Reshaping a nanobody paratope against an SLH domain-containing protein

The surface covered here is a patch of helices and loops on an SLH domain-containing protein from Bacillota. Its middle is largely greasy, built from leucine, valine and alanine, while its rim carries several positive side chains and a lone acidic one. The binder is a nanobody, a single antibody domain that meets its target mainly through three loops, CDR1, CDR2 and CDR3. Structures and binding effects alike are computed here, and none of them has been measured in an experiment. Residues are numbered sequentially along each chain as shown.

Target sequence: MFAVFATRPLPPLADIAGHWGRDSIRTLAGMGIVSGFPDGNFKPNAGVTRAEFVSMLTRALGLSANPGAAAKFRDVDGWAQGPIGAAMEAGIIAGYADYTFDGTRRITRAEMAVILQRVLAKVLVSVTRTAEAEFADVKTFPAWAADGIRAASRAGLVRGFHDRTFRPDNTTTRAETAAMLYRLIAER

Starting nanobody: QVQLVESGGGLVQAGGSLRLSCAASGYGFRILPMGWFRQAPGKEREGVAAMMRGTGVTLYADSVKGRFTISRDKGKNTVYLQMDSLKPEDTATYYCAALVIIPGTPLELQWGQGTQVTVSS

Backbone model:
Amino acid sequence: MFAVFATRPLPPLADIAGHWGRDSIRTLAGMGIVSGFPDGNFKPNAGVTRAEFVSMLTRALGLSANPGAAAKFRDVDGWAQGPIGAAMEAGIIAGYADYTFDGTRRITRAEMAVILQRVLAKVLVSVTRTAEAEFADVKTFPAWAADGIRAASRAGLVRGFHDRTFRPDNTTTRAETAAMLYRLIAER
Amino acid sequence: QVQLVESGGGLVQAGGSLRLSCAASGYGFRILPMGWFRQAPGKEREGVAAMMRGTGVTLYADSVKGRFTISRDKGKNTVYLQMDSLKPEDTATYYCAALVIIPGTPLELQWGQGTQVTVSS
């Protein structure tokens, strides 16, 4: 049985009561992986920055903060150094060639899928690959993300919309992030 | 700490079947994907099958798809590999592996000791 460390009381997240992501958000909040804002809201439909996504992901994976590994980035400071450094050391994120991470930019669904592929690759590198299930918008997939989108979708971590599109350029919402992280770490 | 223990290997004739099992024991951990790798003499270890525990999704190497089936007991940390229509090229040591979350430790695969599968022609 997996023991949850440090369950703490949380303010009610008033804006998720009728939201499709409610159960995933509540579960991850109880585990300390995601959190609401001081005003008592979670903001489930708000976009997630690259730094916020990595912070939630590193908490879901139980990675130890490693601010030293983030020191090579010119634009990573403060609260973000720990989680970004941890993800860098684990090999699940990469910065840009100019030594920037661009942590305040909103993350796209394509970028999320590539990072998830890197997590999966630590286990499944050799177990890959059949051409299968296609999204209606597969022709819009950027070449750099197409394999990541397919891998994350085949693993069941990311899902399309009801019209069978993936929408790679959409920003990823906080609720979408929570649902994906729940699927990554939950036990069925 | 976590321990993975495989069982079910052995000698079988081509066309036959074997079922491997892998039990994870210990405490203070959470398992992400769990799966099977194999290594034939003189070859690199290769992934065979994996299961995403959170989604229930199963993934297979092309060389075994349609012949091997990974499954698990719900509520237990045990996975199985049903191997049907075995071929001599399936001869290898089979390893259970899991990506295990142990808070405060590096994210890395945990490996079992391996079990031998030999398929005679």

On the target, the greasy middle includes L61, L120, V123, L124, A155 and L157. Around it lie K122, R154, R183 and R188, with E187 as the acid. In the starting model, binder residues L99 and L109 of CDR3 and P33 of CDR1 rest against V123. M52 of CDR2 reaches L120, A155 and L157, L107 of CDR3 covers L61 and K122, and L32 of CDR1 meets L184 and I185. Polar contacts frame this core: binder R53 forms a salt bridge with E187, and the side chain of T55 hydrogen-bonds to the backbone of A155. This nanobody is the first parent.

The first design carries two neighboring CDR2 mutations, M52→Y and R53→N. Together they are predicted to weaken binding, so the parent stays. M52 touches L120, A155 and L157, whereas Y52 keeps only L120. N53 gives up the salt bridge with E187 and gains a backbone-to-backbone hydrogen bond with R188. The lost cover over apolar A155 and L157 may contribute, but the pair does not show which mutation matters more.

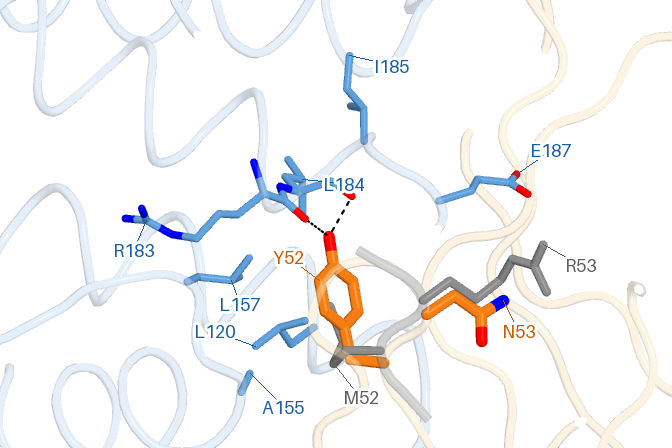
Close-up of M52→Y and R53→N, with the old side chains gray, the new ones orange and target residues blue, among them L120, A155, L157 and E187. The close-ups each come from a single predicted structure, whose polar contacts are dashed; the text goes by what most predictions agree on, which may be fewer bonds.

The next design makes one CDR2 mutation, G56→R. Predicted affinity is essentially unchanged, and the parent is kept. G56 only grazes target R188. R56 lies against that residue, but it also sets one positive charge near another. Repulsion between them may cancel what the added contact offers.

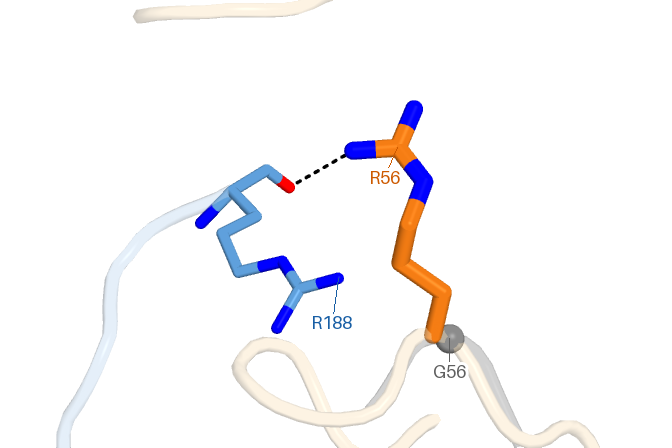
Close-up of G56→R beside target R188.

Another design combines A50→P and L59→G, both in CDR2. Predicted affinity falls steeply, and the parent carries on. In the parent, A50 sits against target L124, and L59 covers L124 and R154. For the variant, the model finds no reliable placement, so there are no new contacts to compare. Glycine does remove the whole leucine side chain, a plausible source of harm, but the proline arrived with it and neither is isolated.

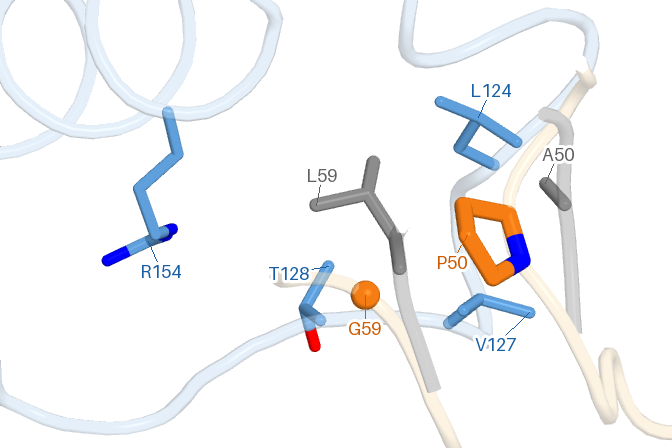
Close-up of A50→P and L59→G, laid onto the earlier design's pose, with target L124, V127, T128 and R154.

A further design pairs T55→M in CDR2 with L107→F in CDR3. This pair is computed to be strongly unfavorable, and the parent remains. T55 lies against G156 and R183, its side chain hydrogen-bonds to the backbone of A155, and its own backbone bonds to R188. L107 covers L61 and K122. Again the variant has no dependable pose. Methionine cannot supply the hydrogen bond that the threonine side chain makes, which may be part of the problem, though the phenylalanine could share the blame.

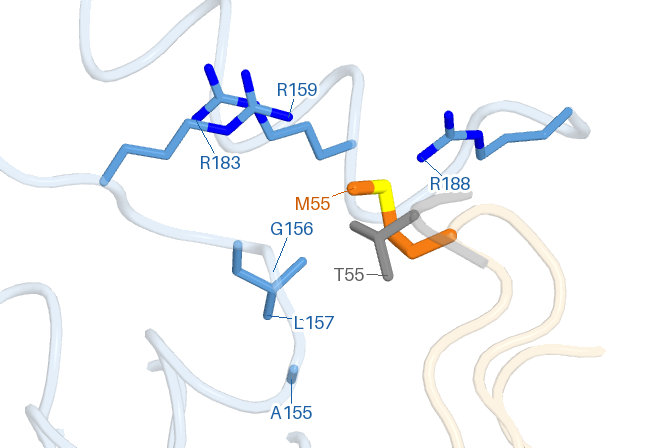
Close-up of T55→M with target A155, G156, L157, R159, R183 and R188.

Next comes R53→W in CDR2, on its own. It is predicted to strengthen binding, and W53 joins the parent. The salt bridge between R53 and E187 disappears, and W53 merely brushes that acid. Nearby, L59 gains contact with target V127, while G54 loses a backbone hydrogen bond with A186 and R72 loses one from its side chain to the backbone of R188. On paper more is lost than gained, so the contacts do not account for the improvement. They do suggest that the salt bridge is not essential.

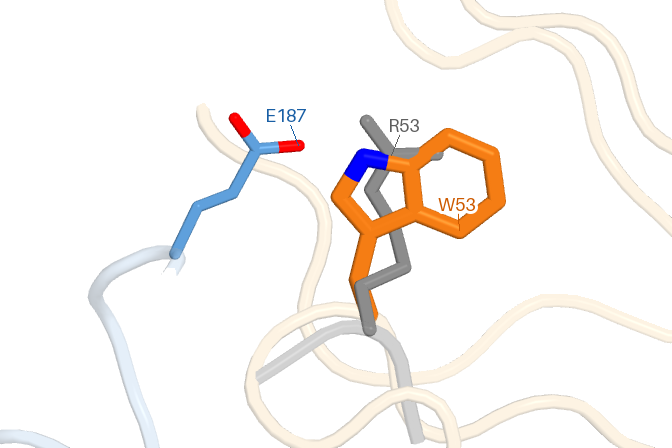
Close-up of R53→W with target E187.

P106→G changes a CDR3 residue that has no steady contact with the target. The mutation is predicted to be harmful, and the parent keeps P106. G106 makes only glancing contact with L61, G62 and L63, while nearby L109 no longer rests on V123. Whether that shift causes the decline is unclear; the direct contacts of residue 106 offer no explanation.

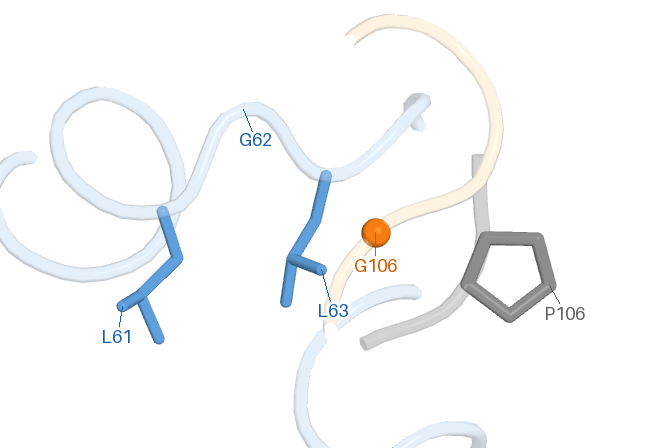
Close-up of P106→G with target L61, G62 and L63.

L109→A trims a CDR3 side chain that lies against K122 and V123. Predicted affinity increases, and A109 enters the parent. The alanine barely reaches those two target residues, yet neighbors draw in: P33 now also meets L124, and L99 meets V119. One reading is that a smaller side chain here leaves room for its neighbors to settle better on the greasy surface.

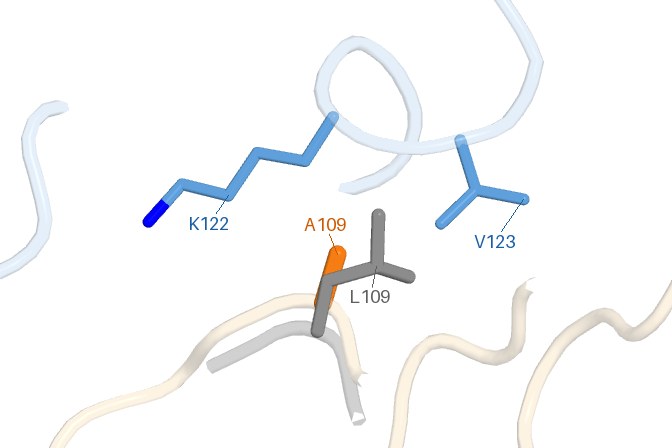
Close-up of L109→A with target K122 and V123.

The following design changes two adjacent CDR1 residues, L32→I and P33→L. The pair is computed to be favorable, and both mutations are carried forward. L32 had covered L184 and I185; I32 only skims L61 and L184. L33 keeps the contacts P33 had with V123 and L124. Elsewhere, R30 reaches M31, F37 reaches V127 and I101 reaches I185, while W53 loses its contact with E187. The wider apolar contact may help, but the two mutations were never separated.

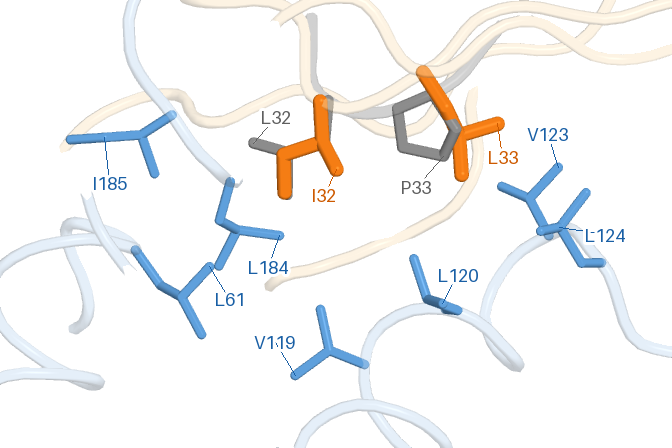
Close-up of L32→I and P33→L with target L61, V123, L124, L184 and I185.

L99→G strips the side chain from a central CDR3 position. It is predicted to weaken binding, and L99 stays in the parent. The leucine covers V119, K122 and V123, whereas G99 scarcely touches V123. Some contacts rearrange: I32 moves onto V123, F37 trades V123 for L124, and the K74 side chain bonds to the backbone of R188. These do not make up the predicted loss, probably because glycine leaves apolar target surface uncovered.

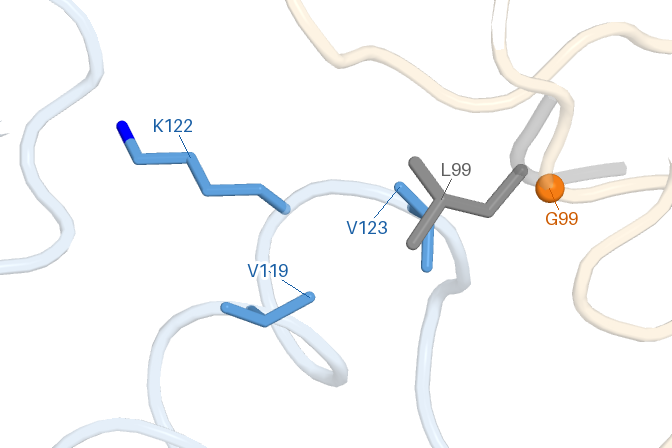
Close-up of L99→G with target V119, K122 and V123.

F29→L alters a CDR1 residue at the edge of the interface. The mutation is predicted to be harmless, and the parent is unchanged. F29 just touches E187, and L29 has no steady contact with the target. R30 also loses its contact with M31. With so little riding on F29 directly, a neutral result is unsurprising.

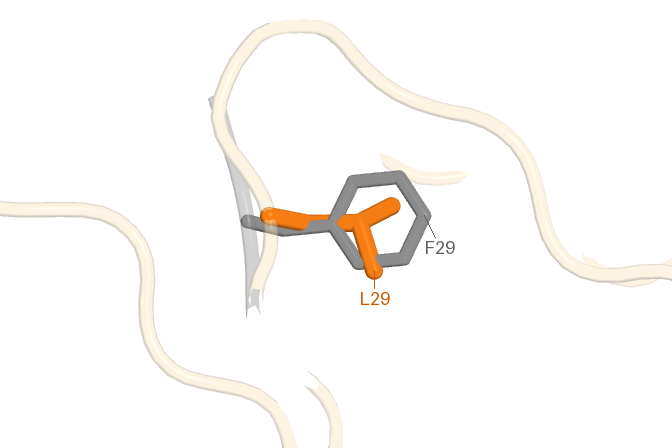
Close-up of F29→L, with no target residue close enough to be drawn.

L99→Y returns to the central CDR3 position, this time with a larger, aromatic side chain. Predicted affinity decreases, and the parent retains leucine. Y99 still covers V119, K122 and V123 and adds a hydrogen bond from its side chain to the backbone of V119. Meanwhile, R30 loses M31 and L107 loses K122. The tyrosine's extra bulk may disturb its surroundings, since its own contacts look no poorer.

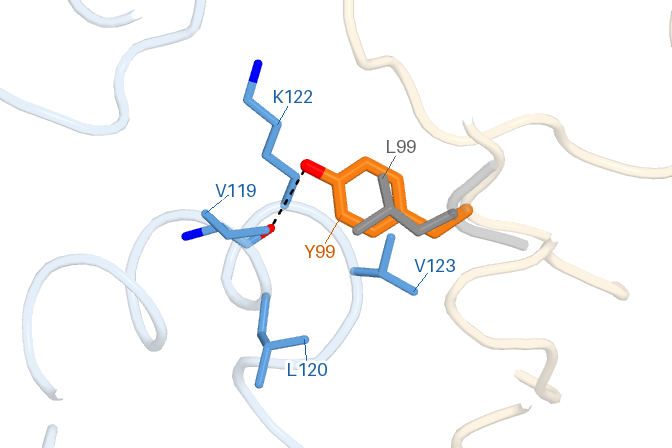
Close-up of L99→Y with target V119, L120, K122 and V123.

I32→F in CDR1 and T55→V in CDR2 are tested together. Their combination is predicted to be severely harmful, so the parent stands. I32 makes only light contact with L61 and L184. T55 meets G156 and R183 and uses its side chain to hydrogen-bond to the backbone of A155. No trustworthy pose emerges for the variant. Valine is close to threonine in size but cannot make that side-chain hydrogen bond, a possible cause that the accompanying phenylalanine leaves unproven.

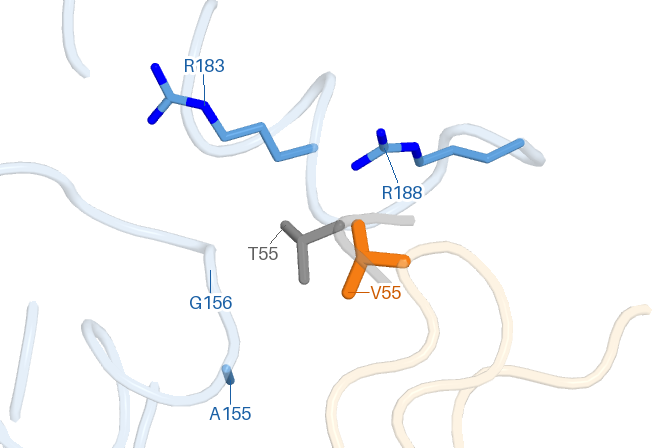
Close-up of T55→V with target A155, G156, R183 and R188.

T55→N tests the same CDR2 position alone, with another polar side chain. Predicted binding holds level, and the parent keeps threonine. N55 gives up T55's packing on G156 and R183, but its side chain hydrogen-bonds to the backbones of both A155 and G156. W53 also regains E187, and the K74 side chain reaches the backbone of R188. Retained polarity at 55 may explain why this change is tolerated.

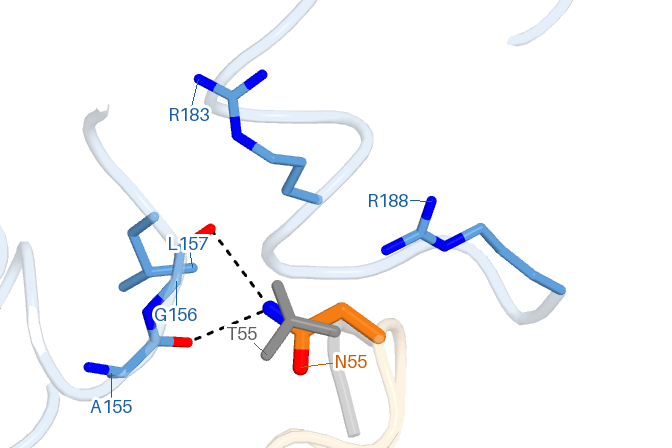
Close-up of T55→N with target A155, G156, L157, R183 and R188.

R30→K in CDR1 is joined by G54→P in CDR2. The pair leaves predicted affinity about where it was, and neither mutation is adopted. R30 packs against M31 and its side chain hydrogen-bonds to the backbone of I185; K30 only grazes M31. P54, by contrast, covers L184, I185 and A186, where G54 made light contact with R183, A186 and R188. The losses at 30 and gains at 54 may offset each other.

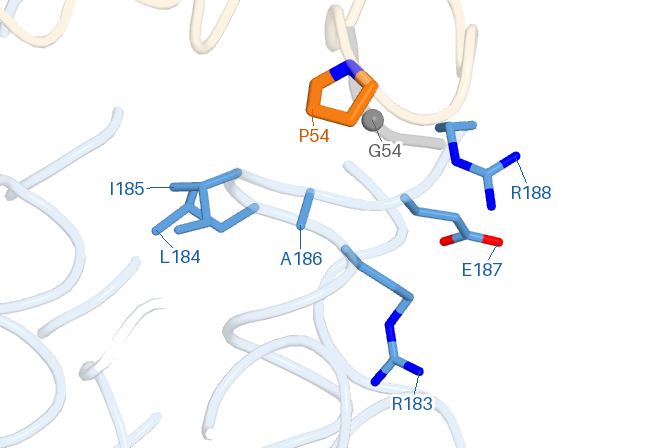
Close-up of G54→P with target R183, L184, I185, A186, E187 and R188.

G54→A places a much smaller side chain at that CDR2 position. Its predicted effect is negligible, and the parent keeps glycine. A54 gains firm contact with A186 in place of G54's light touches on R183, A186 and R188. The added methyl group is small, which fits the small effect.

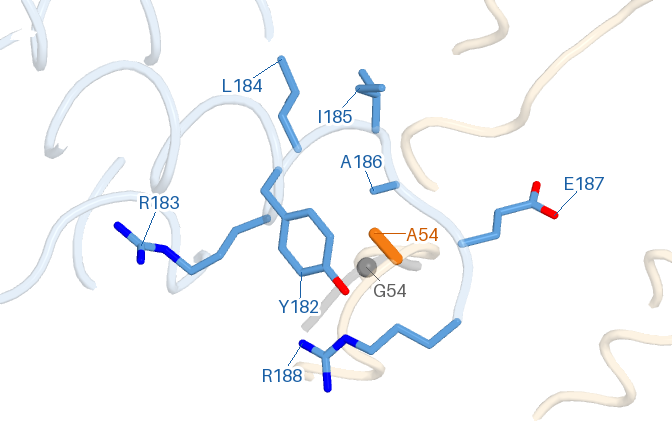
Close-up of G54→A with target Y182, R183, L184, I185, A186, E187 and R188.

V57→H in CDR2 is combined with L107→I in CDR3. Together they are computed to be unfavorable, and the parent remains in place. V57 rests on A155; H57 covers A155 and G156 and hydrogen-bonds through its side chain to the backbone of R154. I107 keeps L107's contact with K122 and adds L61. K74 also gains a bond to the backbone of R188, while R30 loses M31 and F37 loses V127. These mixed changes do not explain the decline or show which mutation drives it.

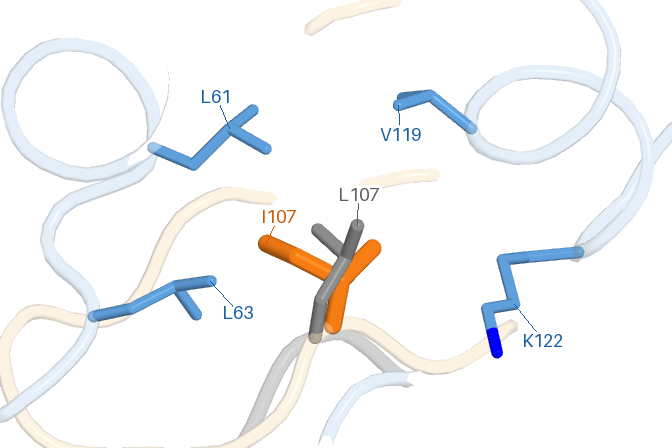
Close-up of L107→I with target L61, L63, V119 and K122.

The overall best is therefore the parent that combines R53→W, L109→A, L32→I and P33→L, with a large predicted improvement over the starting nanobody.

Best nanobody: QVQLVESGGGLVQAGGSLRLSCAASGYGFRIILMGWFRQAPGKEREGVAAMMWGTGVTLYADSVKGRFTISRDKGKNTVYLQMDSLKPEDTATYYCAALVIIPGTPLEAQWGQGTQVTVSS

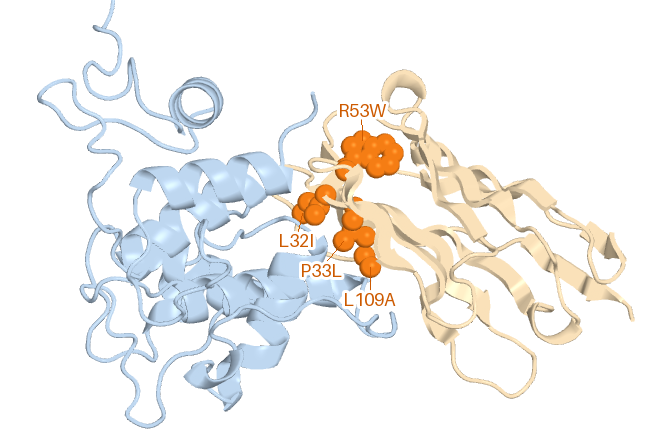
The whole final complex, with the target pale blue, the binder pale orange and the side chains that differ from the start shown as orange spheres.

This target presents a greasy center, and the predictions favor a binder that covers it with well-sized apolar side chains. Position 99 gives the clearest lesson: leucine covers V119, K122 and V123, and both glycine and tyrosine are predicted to be worse. Leucine at 33, tested only alongside isoleucine at 32, suits V123 and L124. Methionine at 52, and leucine at 59 and 107, also appear worth keeping, although every change there came with a partner. Position 109 is different, with small alanine favored over leucine.

Position 55 seems to want a compact polar side chain that can hydrogen-bond to the backbone of A155. Threonine and asparagine are predicted to be equivalent, while the designs with methionine or valine fare far worse, each with a second mutation present. At 53, tryptophan is favored over arginine, so a salt bridge to E187 is not a requirement. P106 is best left alone despite its lack of steady contact. Positions 29, 54 and 56 tolerate the changes tried but offer no predicted gain, and a positive charge at 56 faces R188. Above all, the predictions advise against emptying the center at 99, and against judging a mutation by its number of contacts alone.